# Nanobody substitutions against a DUF6455 protein

The target was a DUF6455 domain-containing protein from Hyphomicrobiales.

Target sequence: MSLKGIFTRILRHGDLFEGMVCKLGLDDRMAGLPHAAEVHRRAANRCLSCSEGDACEEWLKGSGTPDEAPGYCRNHDMLMRLKKLEDATA

Starting nanobody, numbered sequentially along the chain: QVQLAESGGGLVQPGGSLRLSCSASGGIFYLFYMGWYRQAPGKQRELVASIIDFGGYITNYADSVKGRFTISRDNVEKRVYLEMNNLKPEDTAVYYCNARRAGVDYWGQGTQVTVSS

The two are predicted to dock like this:
């Protein structure tokens, strides 16, 4: 894989991760975390090791506002914990 | 809503240096992609430099600025910088800060850089 190909792949996975956070409505919750930059870096590493990019892209194209991240997502548990905390504080 | 604000533009002589700064705000959590574009009158907006922080830092530069310009970022302050050295008249343009969130590009208002004797 060329260096340009690696750059494009990393850009794609960054788009997918941020898209998922947005679609789940977790932008503000992620921004408010203690050590948010470290949380994002760890989440990015999980996402870059993920082989389900095509499924993730199709999930993002779906209509509506889903309540749950896909089960295959390596960030599923972290995102659902944030979602659950938001519901409890509402 | 990502909001970007540039600063550091101005008038400089050929061979001179400028440092552009861009701050990001608007309730954002993390911007993995940030970059600088420029647009000269009558030309299309072109990439100058980009920096990605997603599992590691990766930088990219237009061929015309390699070795002269350096992009860097400060994730704590949510800023991106462009250090421009050995400036040439061809670098004259409006420089725009760019960020990407969920596949959507956001732009600052632009800052004018003029390289003229």
């Amino acid at each position: 894989m060329s260096l340009k190909g690696i750059f494009t792949r990393i850009l794609r996975h960054g788009d997918l991760f941020e898209g998922m956070v947005c679609k789940l409505g977790l932008d503000d919750r992620m921004a408010g975390l203690p050590h948010a930059a470290e949380v994002h870096r760890r989440a990015a590493n999980r996402c870059l090791s993920c082989s389900e990019g095509d499924a993730c892209e199709e999930w993002l194209k779906g209509s509506g506002t889903p309540d749950e991240a896909p089960g295959y997502c390596r960030n599923h548990d972290m995102l659902m914990r944030l979602k659950k905390l938001e519901d409890a504080t509402a | 809503q990502v909001q970007l604000a540039e600063s550091g533009g101005g008038l400089v002589q050929p061979g001179g240096s400028l440092r552009l700064s861009c701050s990001a705000s608007g309730g954002i959590f993390y911007l993995f992609y940030m970059g600088w574009y420029r647009q000269a009158p009558g030309k299309q907006r072109e990439l100058v430099a980009s920096i990605i922080d997603f599992g590691g830092y990766i930088t990219n530069y237009a061929d015309s600025v390699k070795g002269r310009f350096t992009i860097s970022r400060d994730n704590v302050e949510k800023r991106v910088y462009l250090e421009m050295n050995n400036l040439k008249p061809e670098d004259t343009a409006v420089y725009y800060c760019n960020a990407r969130r969920a596949g959507v590009d956001y732009w600052g208002q632009g800052t004018q850089v003029t390289v003229s004797s």

All structures and effects on binding below were computed by a prediction model, so they are plausible guesses rather than measurements.

## CDR2 and its neighbouring loops

The first candidate carried I58W in the binder's CDR2, where the isoleucine had rested against target F7. Predicted affinity increased, and this design became the incumbent. The tryptophan lay against target I6 and I10, while binder F29 lost its contacts with target M30, A31 and H40. The broad indole ring probably covered the hydrophobic side of the target helix more fully.

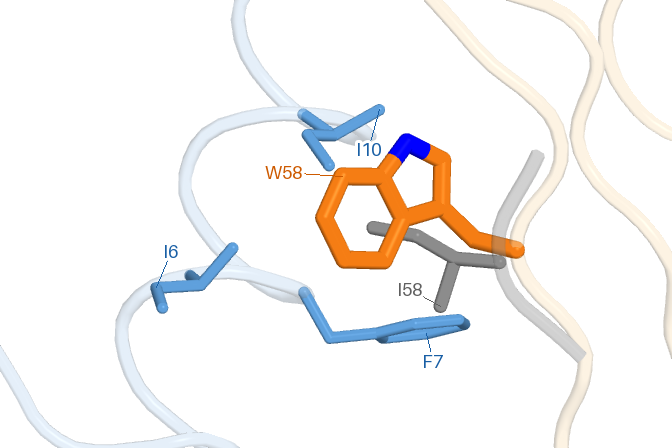
I58W beside target I6, F7 and I10, with the old side chain in gray, the new one in orange and target residues in blue. In every panel, a dashed line is a polar contact in that particular model; the text counts only contacts that most of the models share.

F54E/G103D introduced two acids. Binder F54 had sat in a pocket lined by target I10, H13, G14, F17, A44, C47 and L48, while G103 in CDR3 had grazed target D15. The pair was computed to be highly unfavorable, and the model could not place the binder reliably. Burying a charge in a largely nonpolar pocket was a likely cause, though repulsion from target D15 could also have contributed.

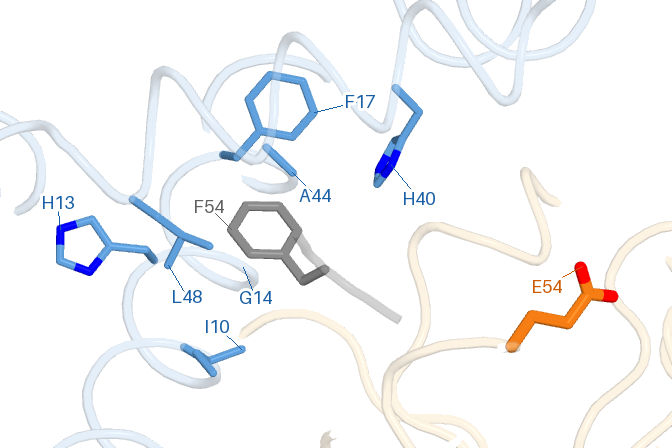
F54E laid onto the earlier design's pose, among target residues including I10, F17, A44 and L48.

Y33I/D53S replaced a CDR1 tyrosine that leaned on target L11 and a CDR2 aspartate that only brushed target H40. By the model, this candidate was far less likely to bind. No dependable pose emerged, so contacts could not show which substitution was responsible.

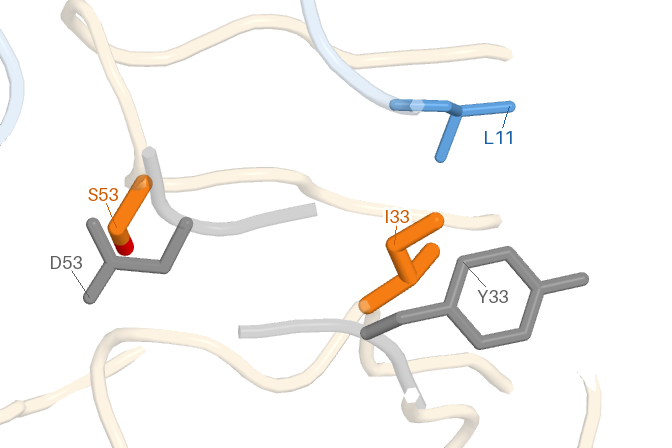
Y33I/D53S, shown with target L11.

## Side chains around target L11

F32Y/D53S combined the same substitution near target H40 with one at CDR1 F32, whose ring had lain across target L11, G14, D15 and E18. The modelled interface deteriorated sharply. The tyrosine kept those contacts and added a hydrogen bond to target D15, but binder A102 lost its backbone hydrogen bond to target E18. That loss may have mattered. D53S was also suspect, having appeared in both this pair and the previous one, but it was never tested alone.

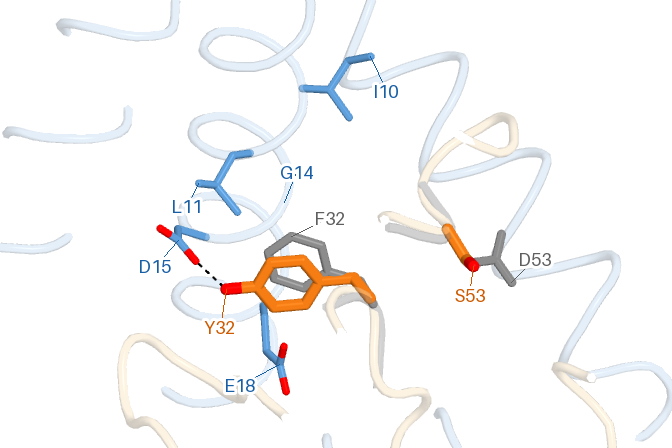
F32Y/D53S with target I10, L11, G14, D15 and E18.

Y33W enlarged the CDR1 ring that rested on target L11. The result was expected to be a weaker binder. The tryptophan still met L11, and binder F29 regained target M30, A31 and H40, so the contacts offered no clear explanation.

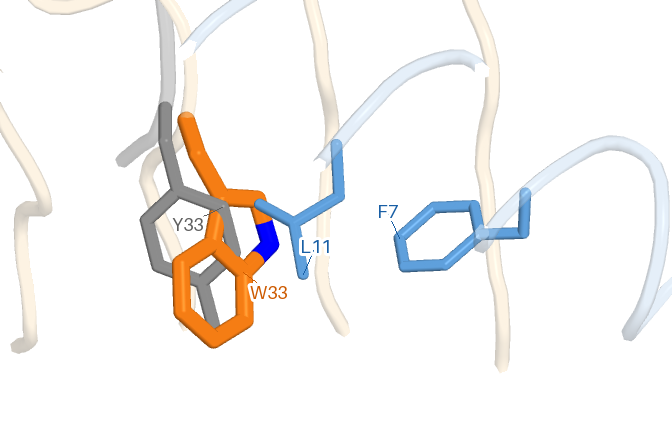
Y33W next to target F7 and L11.

I52V shortened a CDR2 side chain that had touched target F7, I10 and L11. Predicted affinity decreased. Valine reached F7 and I10 but fell short of L11, suggesting that isoleucine's extra carbon filled useful space against the helix.

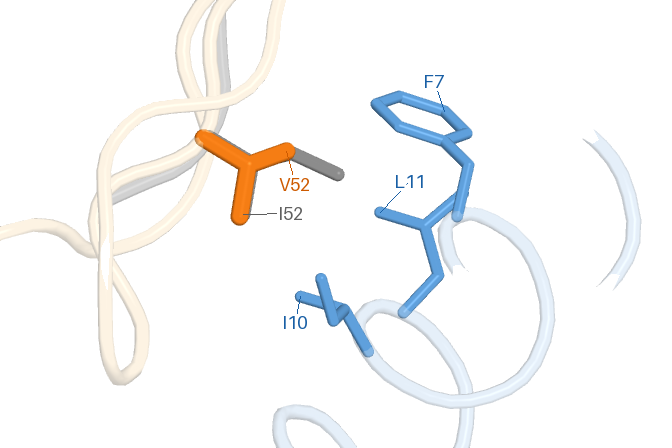
I52V facing target F7, I10 and L11.

## CDR2 near target A44 and L48

F54L put an aliphatic side chain in place of the ring lodged among target I10, F17, A44 and their neighbours. Predicted affinity was essentially unchanged, and the I58W design remained the incumbent. Leucine touched target I10, A44, N45 and L48 but missed H13, G14, F17 and C47, and binder F32 lost target D15. New contacts may have compensated: binder Y30 met target R41, and the backbone of binder G55 hydrogen-bonded to target N45.

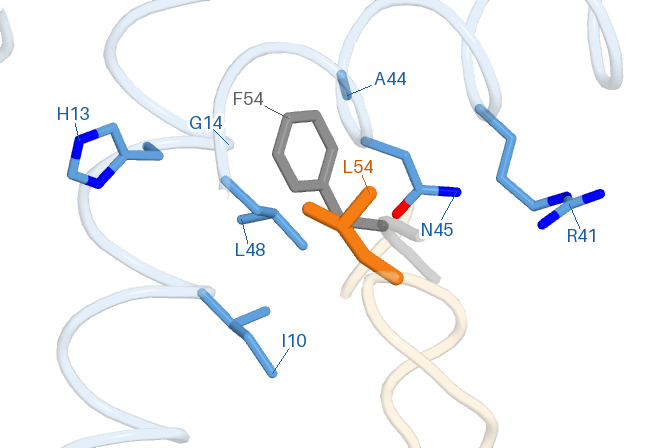
F54L among target residues including I10, A44, N45 and L48.

F54P exchanged the same pocket-filling ring for proline. This candidate was expected to be a much weaker binder, and its position on the target was uncertain. Proline probably could not reach across the pocket, and its constrained backbone may have distorted the loop.

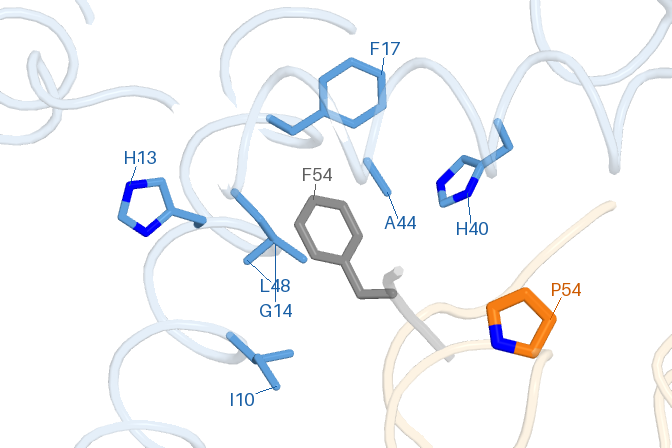
F54P superimposed on the earlier design's pose, with target residues including I10, H13, F17 and L48.

S50N/G55Y enlarged two small CDR2 residues. The serine had lightly touched target F7, and the glycine had skimmed target A44, N45 and L48. Predicted affinity decreased steeply, and the model found no convincing pose. Crowding at either site, or loss of glycine's backbone freedom, might have been responsible.

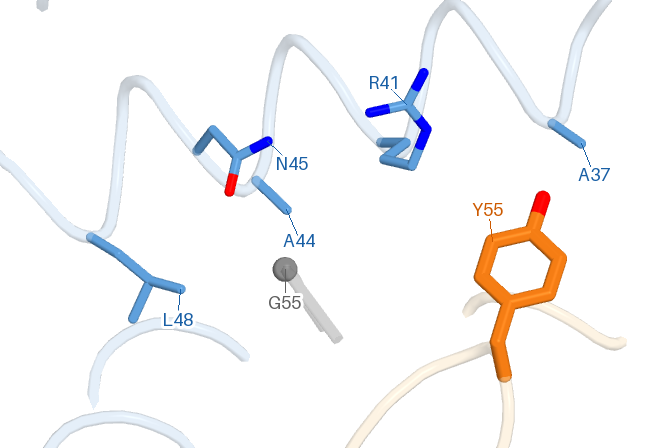
G55Y laid onto the earlier design's pose, near target R41, A44, N45 and L48.

## CDR1 beside target A31

I28T placed a smaller, polar residue where the binder's isoleucine had contacted target A31. The modelled interface was about as good as before, and the substitution was not retained. Threonine only grazed A31, which suggested that this contact contributed little.

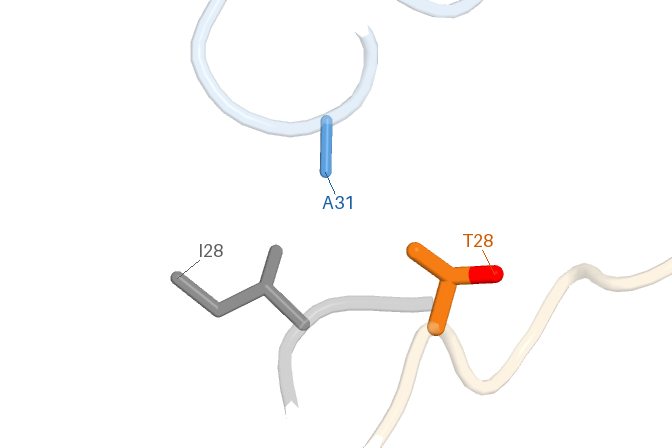
I28T beside target A31, with the old binder laid onto the new pose.

F29S/Y33L removed two CDR1 rings. In the incumbent, F29 had hardly reached target A31, while Y33 had rested on target L11. The modelled interface improved, and both substitutions joined I58W in the new incumbent. Binder S29 hydrogen-bonded to the backbone of target A31, and L33 only brushed target L11. Framework N60 and the backbone of binder Y61 gained hydrogen bonds to target K4, while binder F32 lost target D15. The smaller residues may have let the nanobody settle differently, but neither could be credited alone.

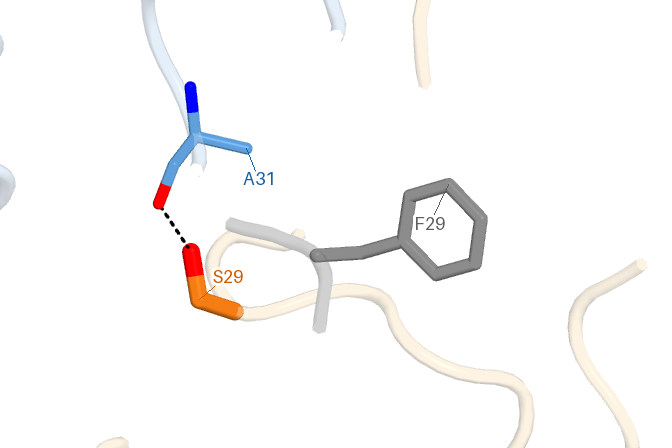
F29S near target A31, with the old binder superimposed on the new pose.

## CDR2 positions 54 to 58

F54N brought a polar amide to the pocket where phenylalanine had bridged target I10, F17, A44 and L48. The substitution was computed to be strongly unfavorable. Asparagine retained only target I10, binder F32 lost target E18, and the hydrogen bonds to target K4 disappeared. New contacts from binder Y30 and F32 apparently could not make up for a mostly vacant pocket.

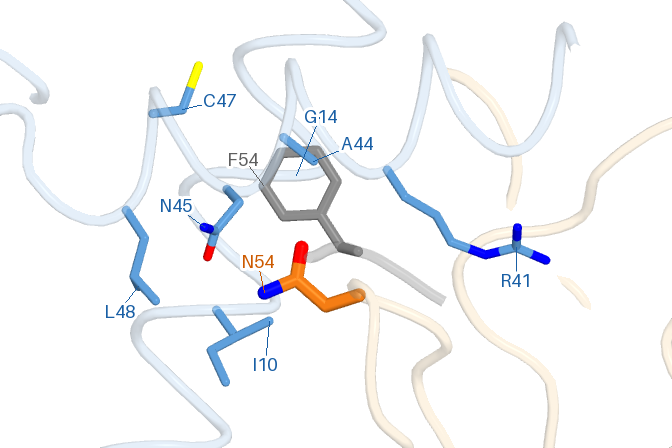
F54N with target residues including I10, G14, A44 and L48.

F54S replaced that same buried ring with a still smaller polar group. The model made this candidate much less likely to bind. Serine hydrogen-bonded to target N45, but the ring's pocket contacts and the bonds to target K4 were gone. A polar contact at the rim was probably a poor exchange for buried hydrophobic surface.

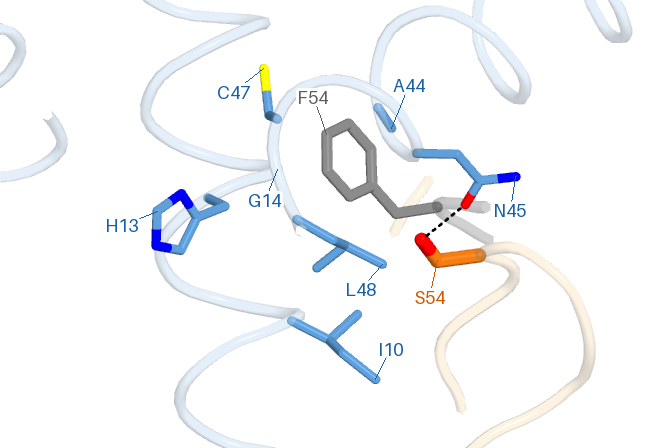
F54S with target residues including I10, A44, N45 and L48.

G56S added a side chain to a binder glycine that had just reached target R41. Predicted affinity stayed about level, and the incumbent was kept. Serine made no lasting target contact, and binder Y61 lost its backbone bond to target K4, which therefore seemed dispensable.

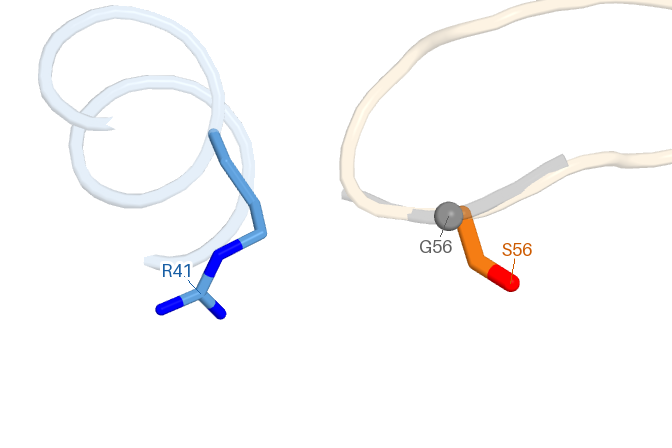
G56S near target R41.

W58E swapped the binder's tryptophan, by then lying over target I6, F7 and I10, for an acid. The modelled interface deteriorated. Glutamate touched only I10, and binder N60 and Y61 lost their bonds to target K4. Together with I58W, this pointed to a preference for a large nonpolar surface here.

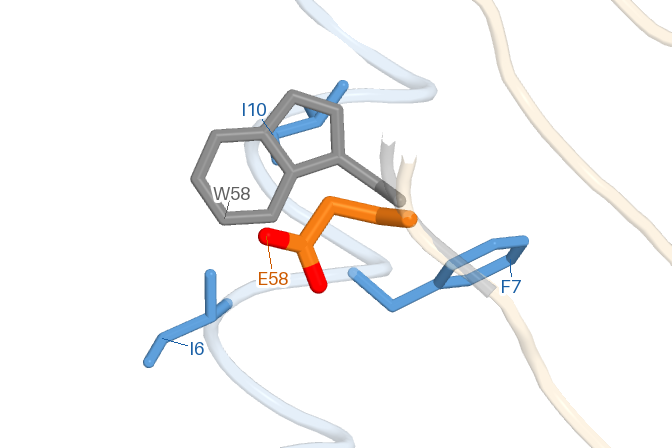
W58E against target I6, F7 and I10.

## CDR1 and CDR2 along the target's L11 helix

F32L replaced the CDR1 ring that had contacted target L11, G14 and E18. The candidate was expected to be a stronger binder and became the incumbent. Leucine lay against target L11, G14 and D15. Binder Y30, L33 and F54 gained contacts with target E18, L11 and H40, respectively, although binder W58 lost target I6. The more compact leucine may have fitted better over the helix at G14, letting its neighbours close in.

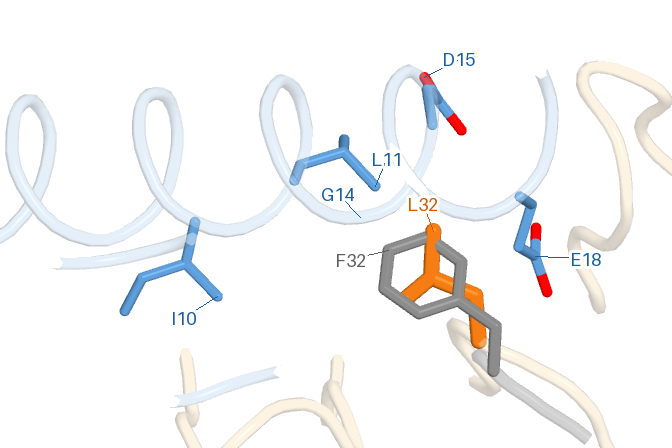
F32L alongside target I10, L11, G14, D15 and E18.

I52Y put an aromatic ring where the CDR2 isoleucine had nestled against target F7, I10 and L11. Predicted affinity decreased greatly. Tyrosine kept I10 and L11 and hydrogen-bonded to the I10 backbone, but lost F7. Binder L32 also lost target L11 and D15, and binder Y30 lost target E18, suggesting that the bulky ring pushed CDR1 out of position.

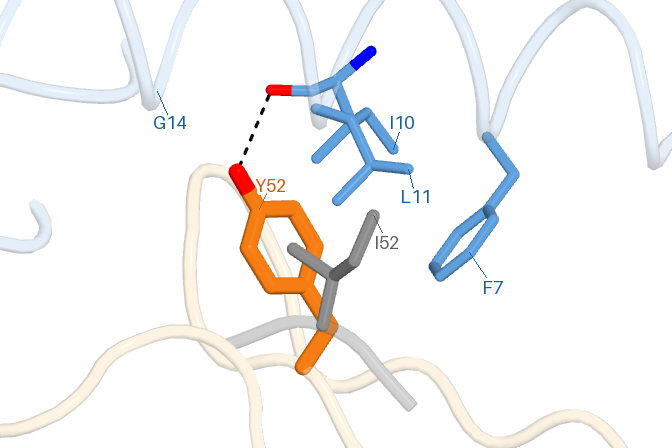
I52Y with target F7, I10, L11 and G14.

Y30N/L33V shortened two CDR1 residues. Y30 had touched target E18 and H40, and L33 had touched target F7 and L11. The pair was computed to be roughly neutral and was not carried forward. Asparagine merely grazed E18, as valine did L11, while binder L32 lost target L11 and binder F54 lost target H40. The contacts did not explain why these losses cost so little.

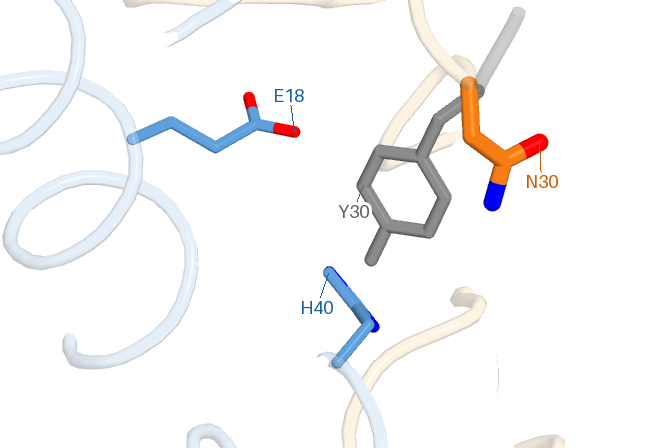
Y30N beside target E18 and H40.

## The whole interface

The best design carried F29S/F32L/Y33L/I58W. It was expected to be a far stronger binder than the starting nanobody, and its interface was modelled with confidence.

Final sequence: QVQLAESGGGLVQPGGSLRLSCSASGGISYLLLMGWYRQAPGKQRELVASIIDFGGYWTNYADSVKGRFTISRDNVEKRVYLEMNNLKPEDTAVYYCNARRAGVDYWGQGTQVTVSS

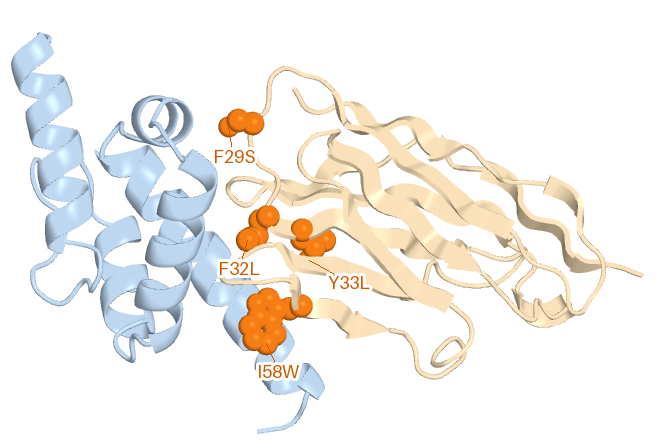
The final complex, with the target in pale blue, the binder in pale orange and the side chains that differ from the start as orange spheres.

The predictions favored a hydrophobic core centred on binder position 54, with phenylalanine filling the pocket around target I10, F17, A44 and L48. Leucine did about as well there. Along the target helix from F7 to D15, they favored a broad aromatic at binder position 58, isoleucine at 52 and leucine at 32. Serine at 29 and leucine at 33 were favorable as a pair. Around this core, the best design kept salt bridges from binder R100 and R101 to target D15 and D27, and the backbone bond from binder A102 to target E18, though those binder positions were never varied.

The predictions disfavored charged, small polar or proline residues at binder position 54, an acid at 58, valine or tyrosine at 52, and tryptophan at 33. Both pairs containing D53S also fared badly in the model, as did S50N/G55Y. New hydrogen bonds did not rescue predicted affinity when the hydrophobic fit at 52 or 54 was disrupted.